# Designing a nanobody against ferrous iron transport protein A

The target, bacterial ferrous iron transport protein A: MTLDKAKRGQLIEILNIPDSSIRAQAIRLGICEGARLICAEKLPAGPIVLQNKMQEVAIGRRLAETIEVKAV

The starting nanobody, numbered sequentially along its chain: QVQLVESGGGPVEAGGSLRLSCAASGRTSSTYDLAWFRQAPGKEREFLSVLYWSADITSIADSVKGRFTMSRDPAKITVYLQMNGLKPEDTAVYYCAAFPSDSYGIVQYAKDYDDWGQGTQVTVSS

The two are predicted to dock like this:
């Protein structure tokens, strides 16, 4: 599924970040293939908020539609 | 387009506090999330915090968690950054920025923002 389909409270694993520029930047925030994060918030028509142990990252809705994830 | 005006910067002694304000205005009532960044001399802009406007939920970067808090005044479309326990390394220009609801970006990345204020200088002396 794509990240925009995640539900609040769901633990997800990143499978693919197709945009290479985004992938390179996201690594610094702990967002990479194989990373596990909780969907902390899913704002109406807004960002998907992800958390891991280290930090919180918010992904714009259009970008979230391109990122492949799976439920854990 | 959104217009952003920061205020509240200035000199402060180490250990002191400041409260920054950012007033947002614009023609459209589009939903924006408002963020604070700072830029120290010779460095890139650093994400500090964001307020997700529709839910009144804030996120604070780990580097300032426990010292900085963010809040809003919904009547004025104004956000605040309360800064406590200030240190000389907090010296920077502080910027307000707007993240649009349909962004193809990441909230924590300065390059994904198009709408910025002019900034307010915070100088922390020892």

All structures and binding effects here are computed estimates, untested by experiment.

## The CDR3 loop

How does the nanobody replacement Asp112Pro alter the interaction with the target? The predicted interaction is diminished relative to the starting design. Neither side chain at this CDR3 position touches the target steadily, yet the nanobody shifts. Its Tyr52 leaves the target's Leu43, Val49 and Ala58, while its framework picks up the target's Glu41 and Arg8. Proline restricts the backbone, so it may act by reshaping the loop.

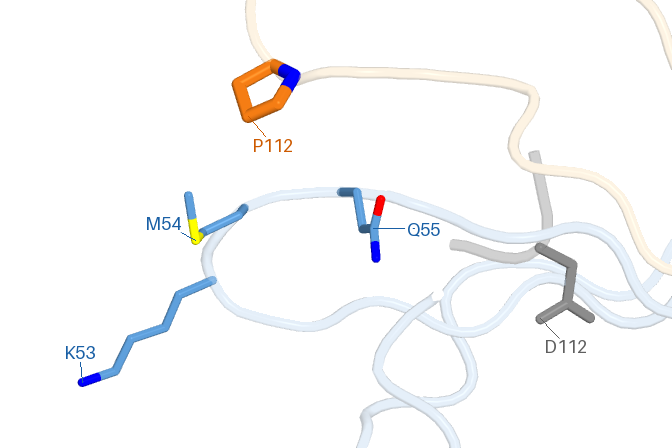
Asp112Pro near target Lys53, Met54 and Gln55, with the old binder laid onto the new pose (old side chain gray, new orange, target residues blue). Dashes in these pictures mark polar contacts in a single prediction; only those that persist from model to model count as bonds in the text.

What do Val107Pro, Gln108Asn and Tyr109Thr together mean for binding? Predicted binding is greatly reduced, with no reliable placement on the target. Originally, Val107 and Gln108 both hydrogen-bond to the backbone of the target's Ala58, which lies in a strand, and Tyr109 rests against the target's Gln25 and Leu29. Proline lacks a backbone amide hydrogen and could spoil the strand pairing, although its effect is not isolated here.

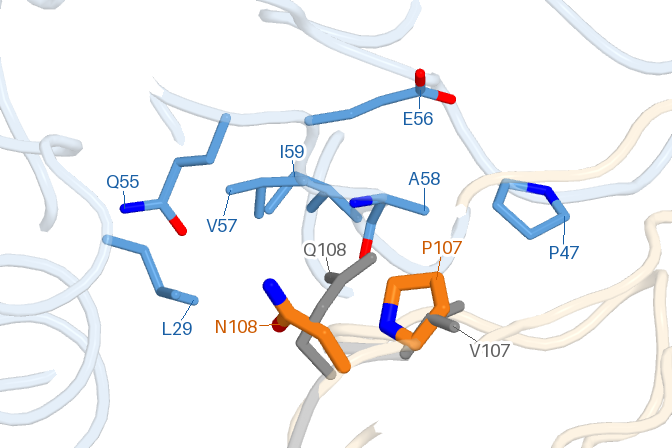
Val107Pro and Gln108Asn near target Pro47, Val57 and Ala58, with the variant laid onto the earlier design's pose.

Are Ser101Met, Gly105Ser and Lys111Arg likely to reinforce the interaction? No, it is likely to be severely undermined, and the complex cannot be modeled with confidence. In the starting design, Ser101 only grazes the target, Gly105 makes a backbone hydrogen bond with the target's Gly60, and Lys111 bonds to the target's Gln25. All three replacements add bulk, which may crowd a closely fitted loop.

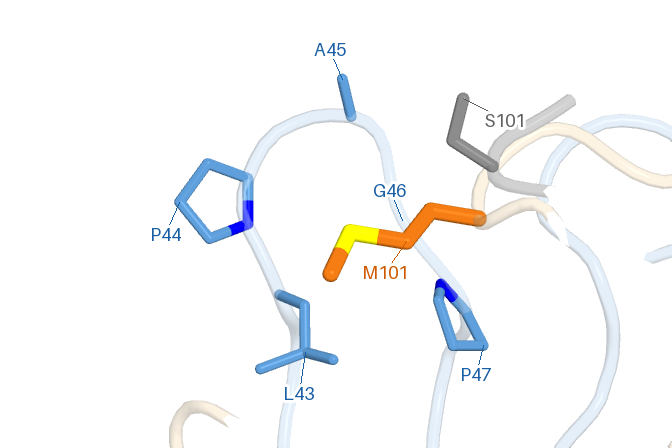
Ser101Met beside target residues Leu43 to Pro47.

How do Phe99Ile, Ser101Thr and Asp102His change the interaction? It is predicted to weaken sharply, and no dependable binding geometry emerges. Phe99 had lain against the target's Pro47 and Gly60, while Ser101 and Asp102 made only glancing contact. Losing the flat aromatic ring could matter, as could losing a negative charge near the target's Arg62.

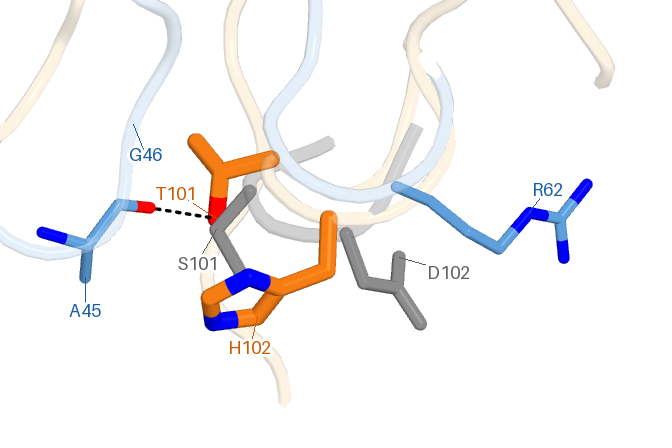
Ser101Thr and Asp102His near target Ala45, Gly46 and Arg62.

What is the binding consequence of Asp102Trp, Tyr104Thr and Lys111Thr? Much weaker binding is expected, with the nanobody's position left uncertain. Tyr104 ordinarily hydrogen-bonds to the target's Asp19 and leans on its helical Arg62 and Leu63. Threonine is probably too short to do both jobs. The variant also shortens the side chain that reaches the target's Gln25 and puts a large ring in place of Asp102, so the blame cannot be assigned.

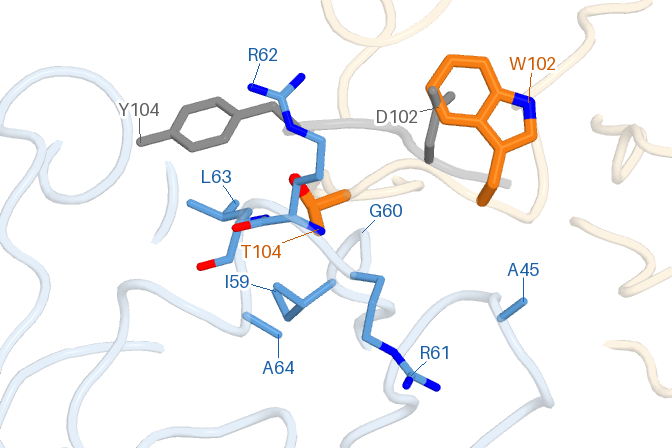
Tyr104Thr and Asp102Trp near target Gly60 to Leu63, with the variant laid onto the earlier design's pose.

Would Asp33Ala, Ser101Glu and Gly105Tyr strengthen the interaction? No, the prediction is far worse and offers no trustworthy arrangement. Asp33, in CDR1, and Ser101 only skim the target around its Pro47 and Ala45, respectively. Gly105 sits backbone to backbone with the target's Gly60, where a tyrosine may be hard to accommodate.

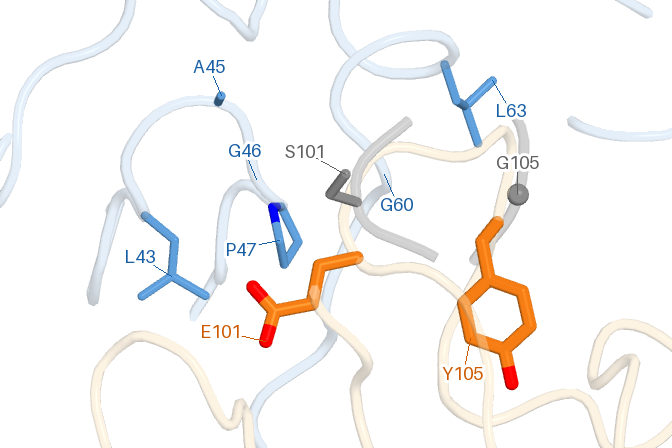
Gly105Tyr and Ser101Glu near target Ala45, Pro47, Gly60 and Leu63.

## CDR2 and the middle of CDR3

What happens to the interaction with Tyr52Phe, Gly105Lys and Ile106Tyr? It is greatly diminished in the model, which finds no convincing fit. Tyr52, in CDR2, covers a nonpolar patch made of the target's Leu43, Pro47, Val49 and Ala58, and Ile106 nestles against the target's Leu29 and Ile59. Phenylalanine keeps the ring, so the two enlarged CDR3 residues seem likelier causes, though this is inference.

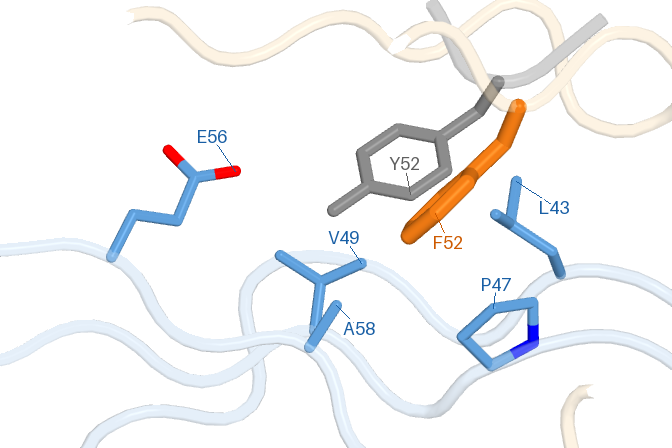
Tyr52Phe near target Leu43, Pro47, Val49 and Ala58, with the variant laid onto the earlier design's pose.

How does binding respond to Ser59His, Tyr104Leu and Gly105Ile? Predicted binding is reduced. His59 gains a hydrogen bond to the target's Glu56, but the nanobody moves. Leu104 meets the target's Leu29 and Ile59, leaving the tyrosine's old site by Asp19, Arg62 and Leu63. The backbone of Ile105 pairs with the target's Ala58 in place of Gly60, and the nanobody's Phe99 loses its contacts. The loop appears to have slipped along the target into a less favorable alignment.

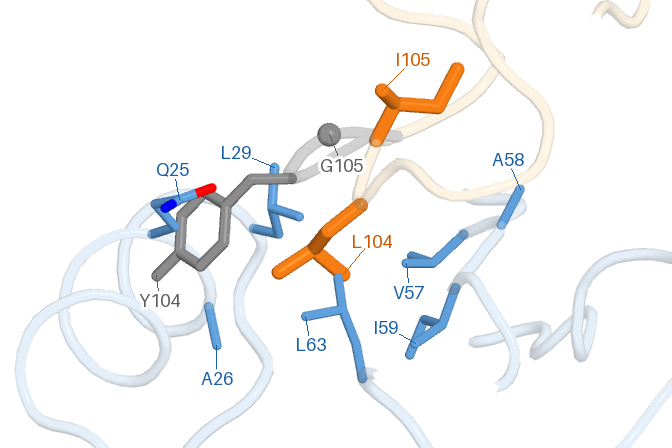
Tyr104Leu and Gly105Ile near target Leu29, Ala58 and Ile59, with the old binder laid onto the new pose.

## The Gln25 helix and the Pro47 region

Is Tyr109Ile likely to reinforce the interaction? Yes, it is likely reinforced, and this variant becomes the best design so far. Isoleucine keeps the tyrosine's contact with the target's Gln25 and Leu29 but gives up its hydrogen bond to the Gln25 backbone. That bond appears dispensable. A smaller side chain may sit more comfortably against this helix, although the contacts alone do not explain the gain.

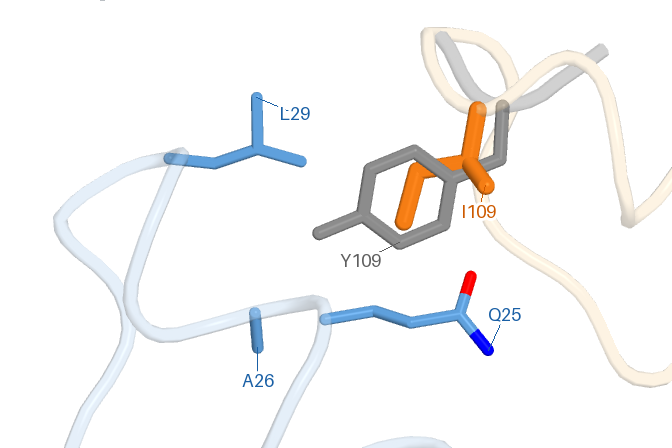
Tyr109Ile beside target Gln25, Ala26 and Leu29.

With Ile109 in place, how do Asp33Tyr, Ser59Asn and Asp102Asn alter the interaction? The modeled interaction is much diminished. Tyr33 reaches the target's Leu43 and Pro47, but the nanobody's Phe99 loses Pro47, suggesting that the rings compete. Asn59 preserves the hydrogen bond that Ser59 now makes to the target's Glu56. Asn102 only brushes the target's Arg62, where the aspartate had rested. Added contacts need not make up for disturbed ones.

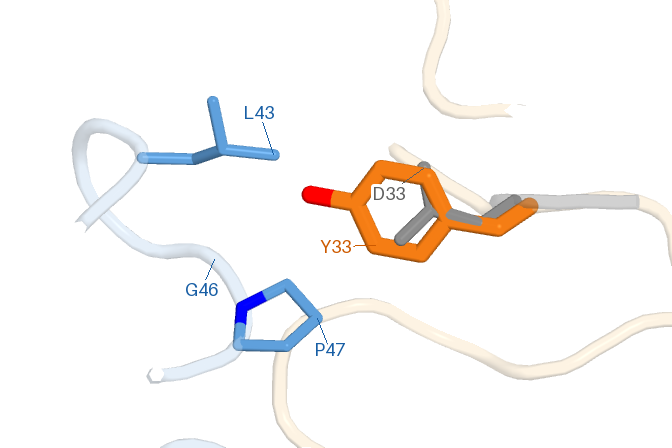
Asp33Tyr beside target Leu43, Gly46 and Pro47.

What follows for binding from Phe99Arg, Asp102Ser and Tyr104Thr? Computed binding falls far below that of the Ile109 design, with no credible placement. The variant removes the ring on the target's Pro47 and Gly60, the acid beside its Arg62, and the tyrosine that reaches its Asp19. It also makes the loop more positive near the target's arginines. Any of these could contribute.

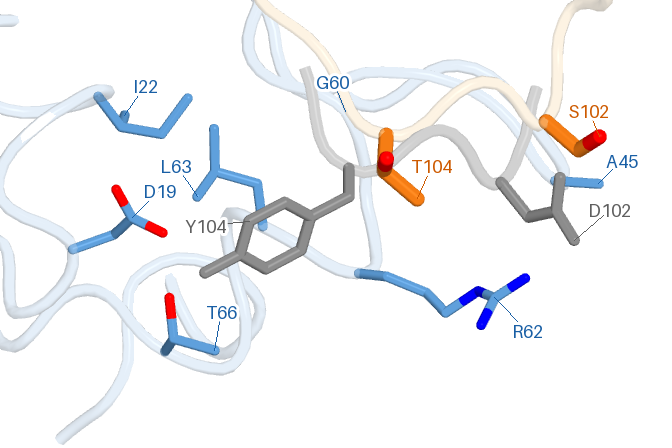
Tyr104Thr and Asp102Ser near target Asp19, Arg62 and Leu63.

Do Ala55Arg, Ser101Asn and Ile109Ser make for a stronger interaction? Yes, it is likely strengthened, and all three carry forward into the best design so far. Arg55 lies against the target's Leu43 and Pro44, where alanine only grazed Leu43, though it approaches the like-charged target Arg8. Asn101 trades a hydrogen bond to the target's Ala45 backbone for contact with Ala45 and Gly46. Ser109 exchanges nonpolar contact for a hydrogen bond to the target's Gln25.

Nearby, the nanobody's Tyr104 gains the target's Ile22, and its Ile106 gains Ala26 while losing Leu63. The loop may be settling closer to the Gln25 helix, but no single replacement can take the credit.

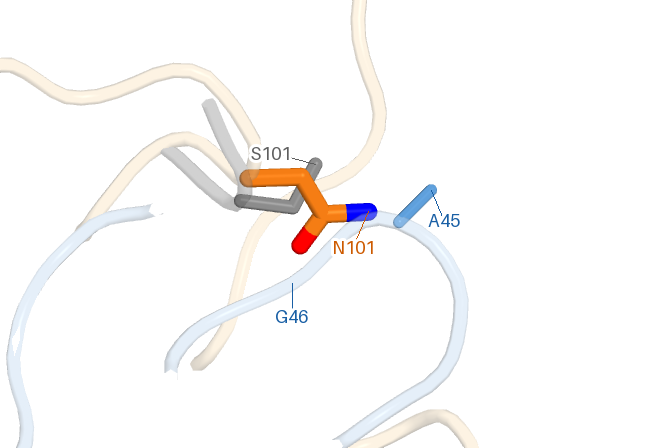
Ser101Asn beside target Ala45 and Gly46.

## The base of CDR3 and the CDR2 rim

How does Asp112Pro affect the interaction in this new background? The predicted interaction is strongly diminished. Here Asp112 hydrogen-bonds to the target's Gln25. Proline makes no lasting contact, and the neighboring Lys111 also loses its hold on Gln25. Since proline was unfavorable even when Asp112 had no steady partner, backbone distortion probably adds to the cost of the lost bond.

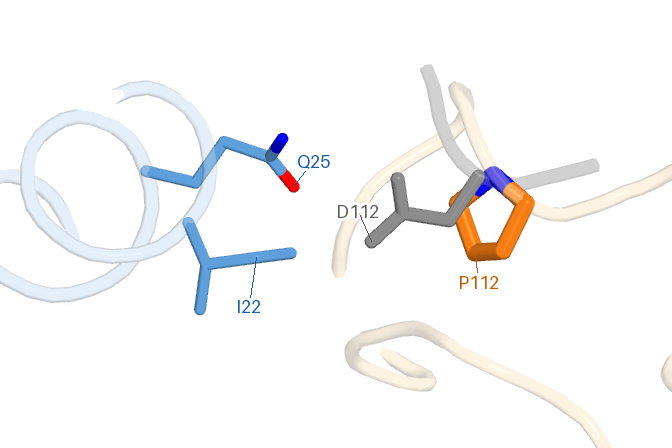
Asp112Pro near target Ile22 and Gln25.

What is the consequence of combining Ser54Asp, Arg55Ala and Asp112Pro? Predicted binding is again greatly reduced against the best design so far. Asp54 gives up serine's faint contact with the target's Leu43 and Pro44, Ala55 only skims Leu43, and Pro112 loses the bond to the target's Gln25. Proline alone causes a large drop, so this variant says little about the two CDR2 replacements.

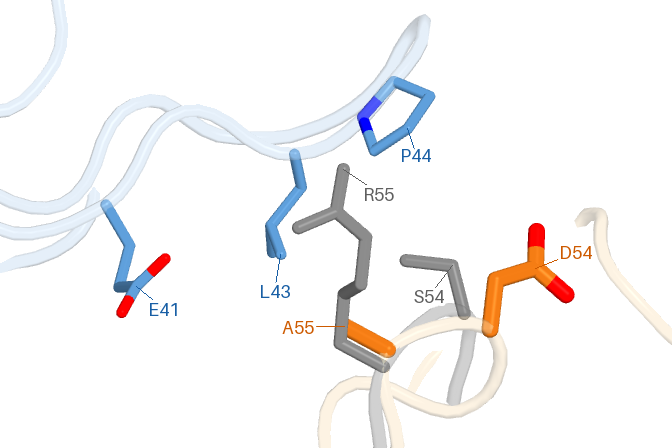
Arg55Ala and Ser54Asp near target Glu41, Leu43 and Pro44.

Is the interaction likely to be reinforced by Phe99Leu, Asp102Asn and Asp112Glu? No, it is likely to be badly undermined. Glu112 keeps the hydrogen bond to the target's Gln25, but Leu99 does not hold the phenylalanine's place on the target's Pro47 and Gly60. Asn102 loosens the contact with the target's Arg62. The changes at 99 and 102 are the more plausible causes, though they are not separated.

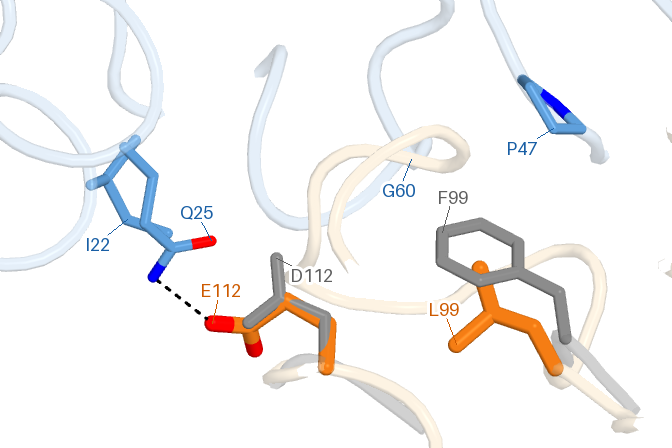
Asp112Glu and Phe99Leu with target Ile22, Gln25, Pro47 and Gly60.

How does Ser59Arg alter the interaction? It is predicted to stay about the same, so Ser59 is retained. Arginine replaces the hydrogen bond to the target's Glu56 with a salt bridge, and another forms between the nanobody's Glu44 and the target's Arg28. Such charge pairs may only repay the cost of shedding water and immobilizing long side chains.

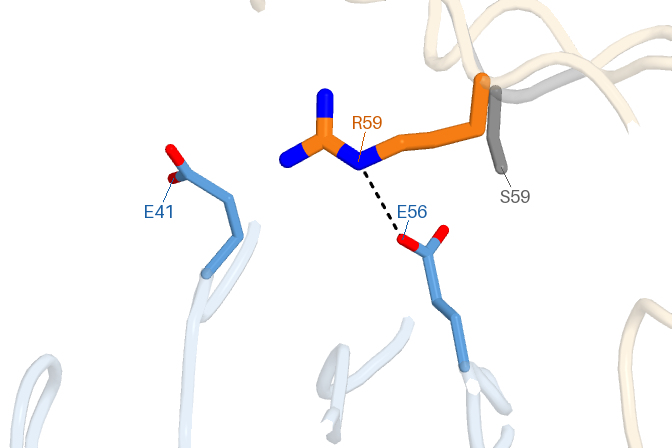
Ser59Arg near target Glu41 and Glu56.

What do Ser54Asp, Arg55Ala and Asn101Ser together do to binding? Predicted binding is enhanced, and this becomes the best design so far. Asp54 and Ser101 make no steady contact, and Ala55 withdraws from the target's Pro44 while removing the positive charge near its Arg8. The nanobody's Ser103 gains contact with the target's Gly60 and Arg61, including a backbone hydrogen bond to Arg61, although Tyr52 loses the target's Val49 and Ala58. Less repulsion and a better-seated CDR3 are possible explanations, but neither is isolated.

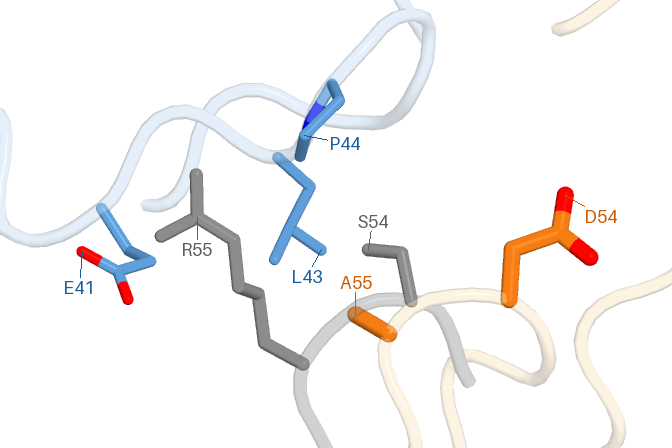
Arg55Ala and Ser54Asp beside target Glu41, Leu43 and Pro44.

## The assembled interface

That last variant is the best overall: QVQLVESGGGPVEAGGSLRLSCAASGRTSSTYDLAWFRQAPGKEREFLSVLYWDADITSIADSVKGRFTMSRDPAKITVYLQMNGLKPEDTAVYYCAAFPSDSYGIVQSAKDYDDWGQGTQVTVSS

It has a confidently modeled interface and is predicted to bind far better than the starting nanobody. Because positions 55 and 101 return to their original residues, it differs only by Ser54Asp and Tyr109Ser.

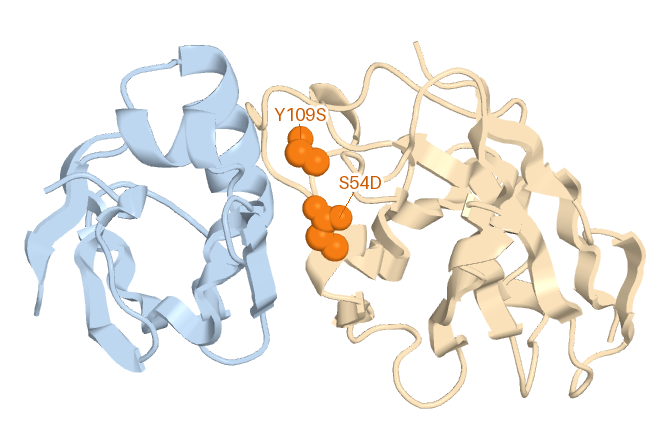
The whole final complex, with the target pale blue, the nanobody pale orange and side chains that differ from the start as orange spheres.

## What this target wants from a binder

The predictions favor a CDR3 whose backbone follows the target from Ala58 to Leu63, hydrogen-bonding through nanobody Ser103, Gly105, Val107 and Gln108. They favor glycine at 105, an aromatic ring at 99 against the target's Gly60, and a tyrosine at 104 spanning the target's Asp19, Ile22, Arg62 and Leu63. Aliphatic Ile106 suits the target's Ala26, Leu29 and Ile59, Tyr52 covers its Leu43 and Pro47, and Asp102 seems worth keeping near its Arg62. These preferences are inferred from retained contacts and combined replacements.

At nanobody position 109, facing the target's Gln25, the predictions favor something smaller than tyrosine: isoleucine helps alone, and serine features in the best design. Serine suffices at 59, opposite the target's Glu56. The clearest thing to avoid is proline at 112. More tentatively, the predictions argue against proline at 107, any side chain at 105, and removing the rings at 99 or 104.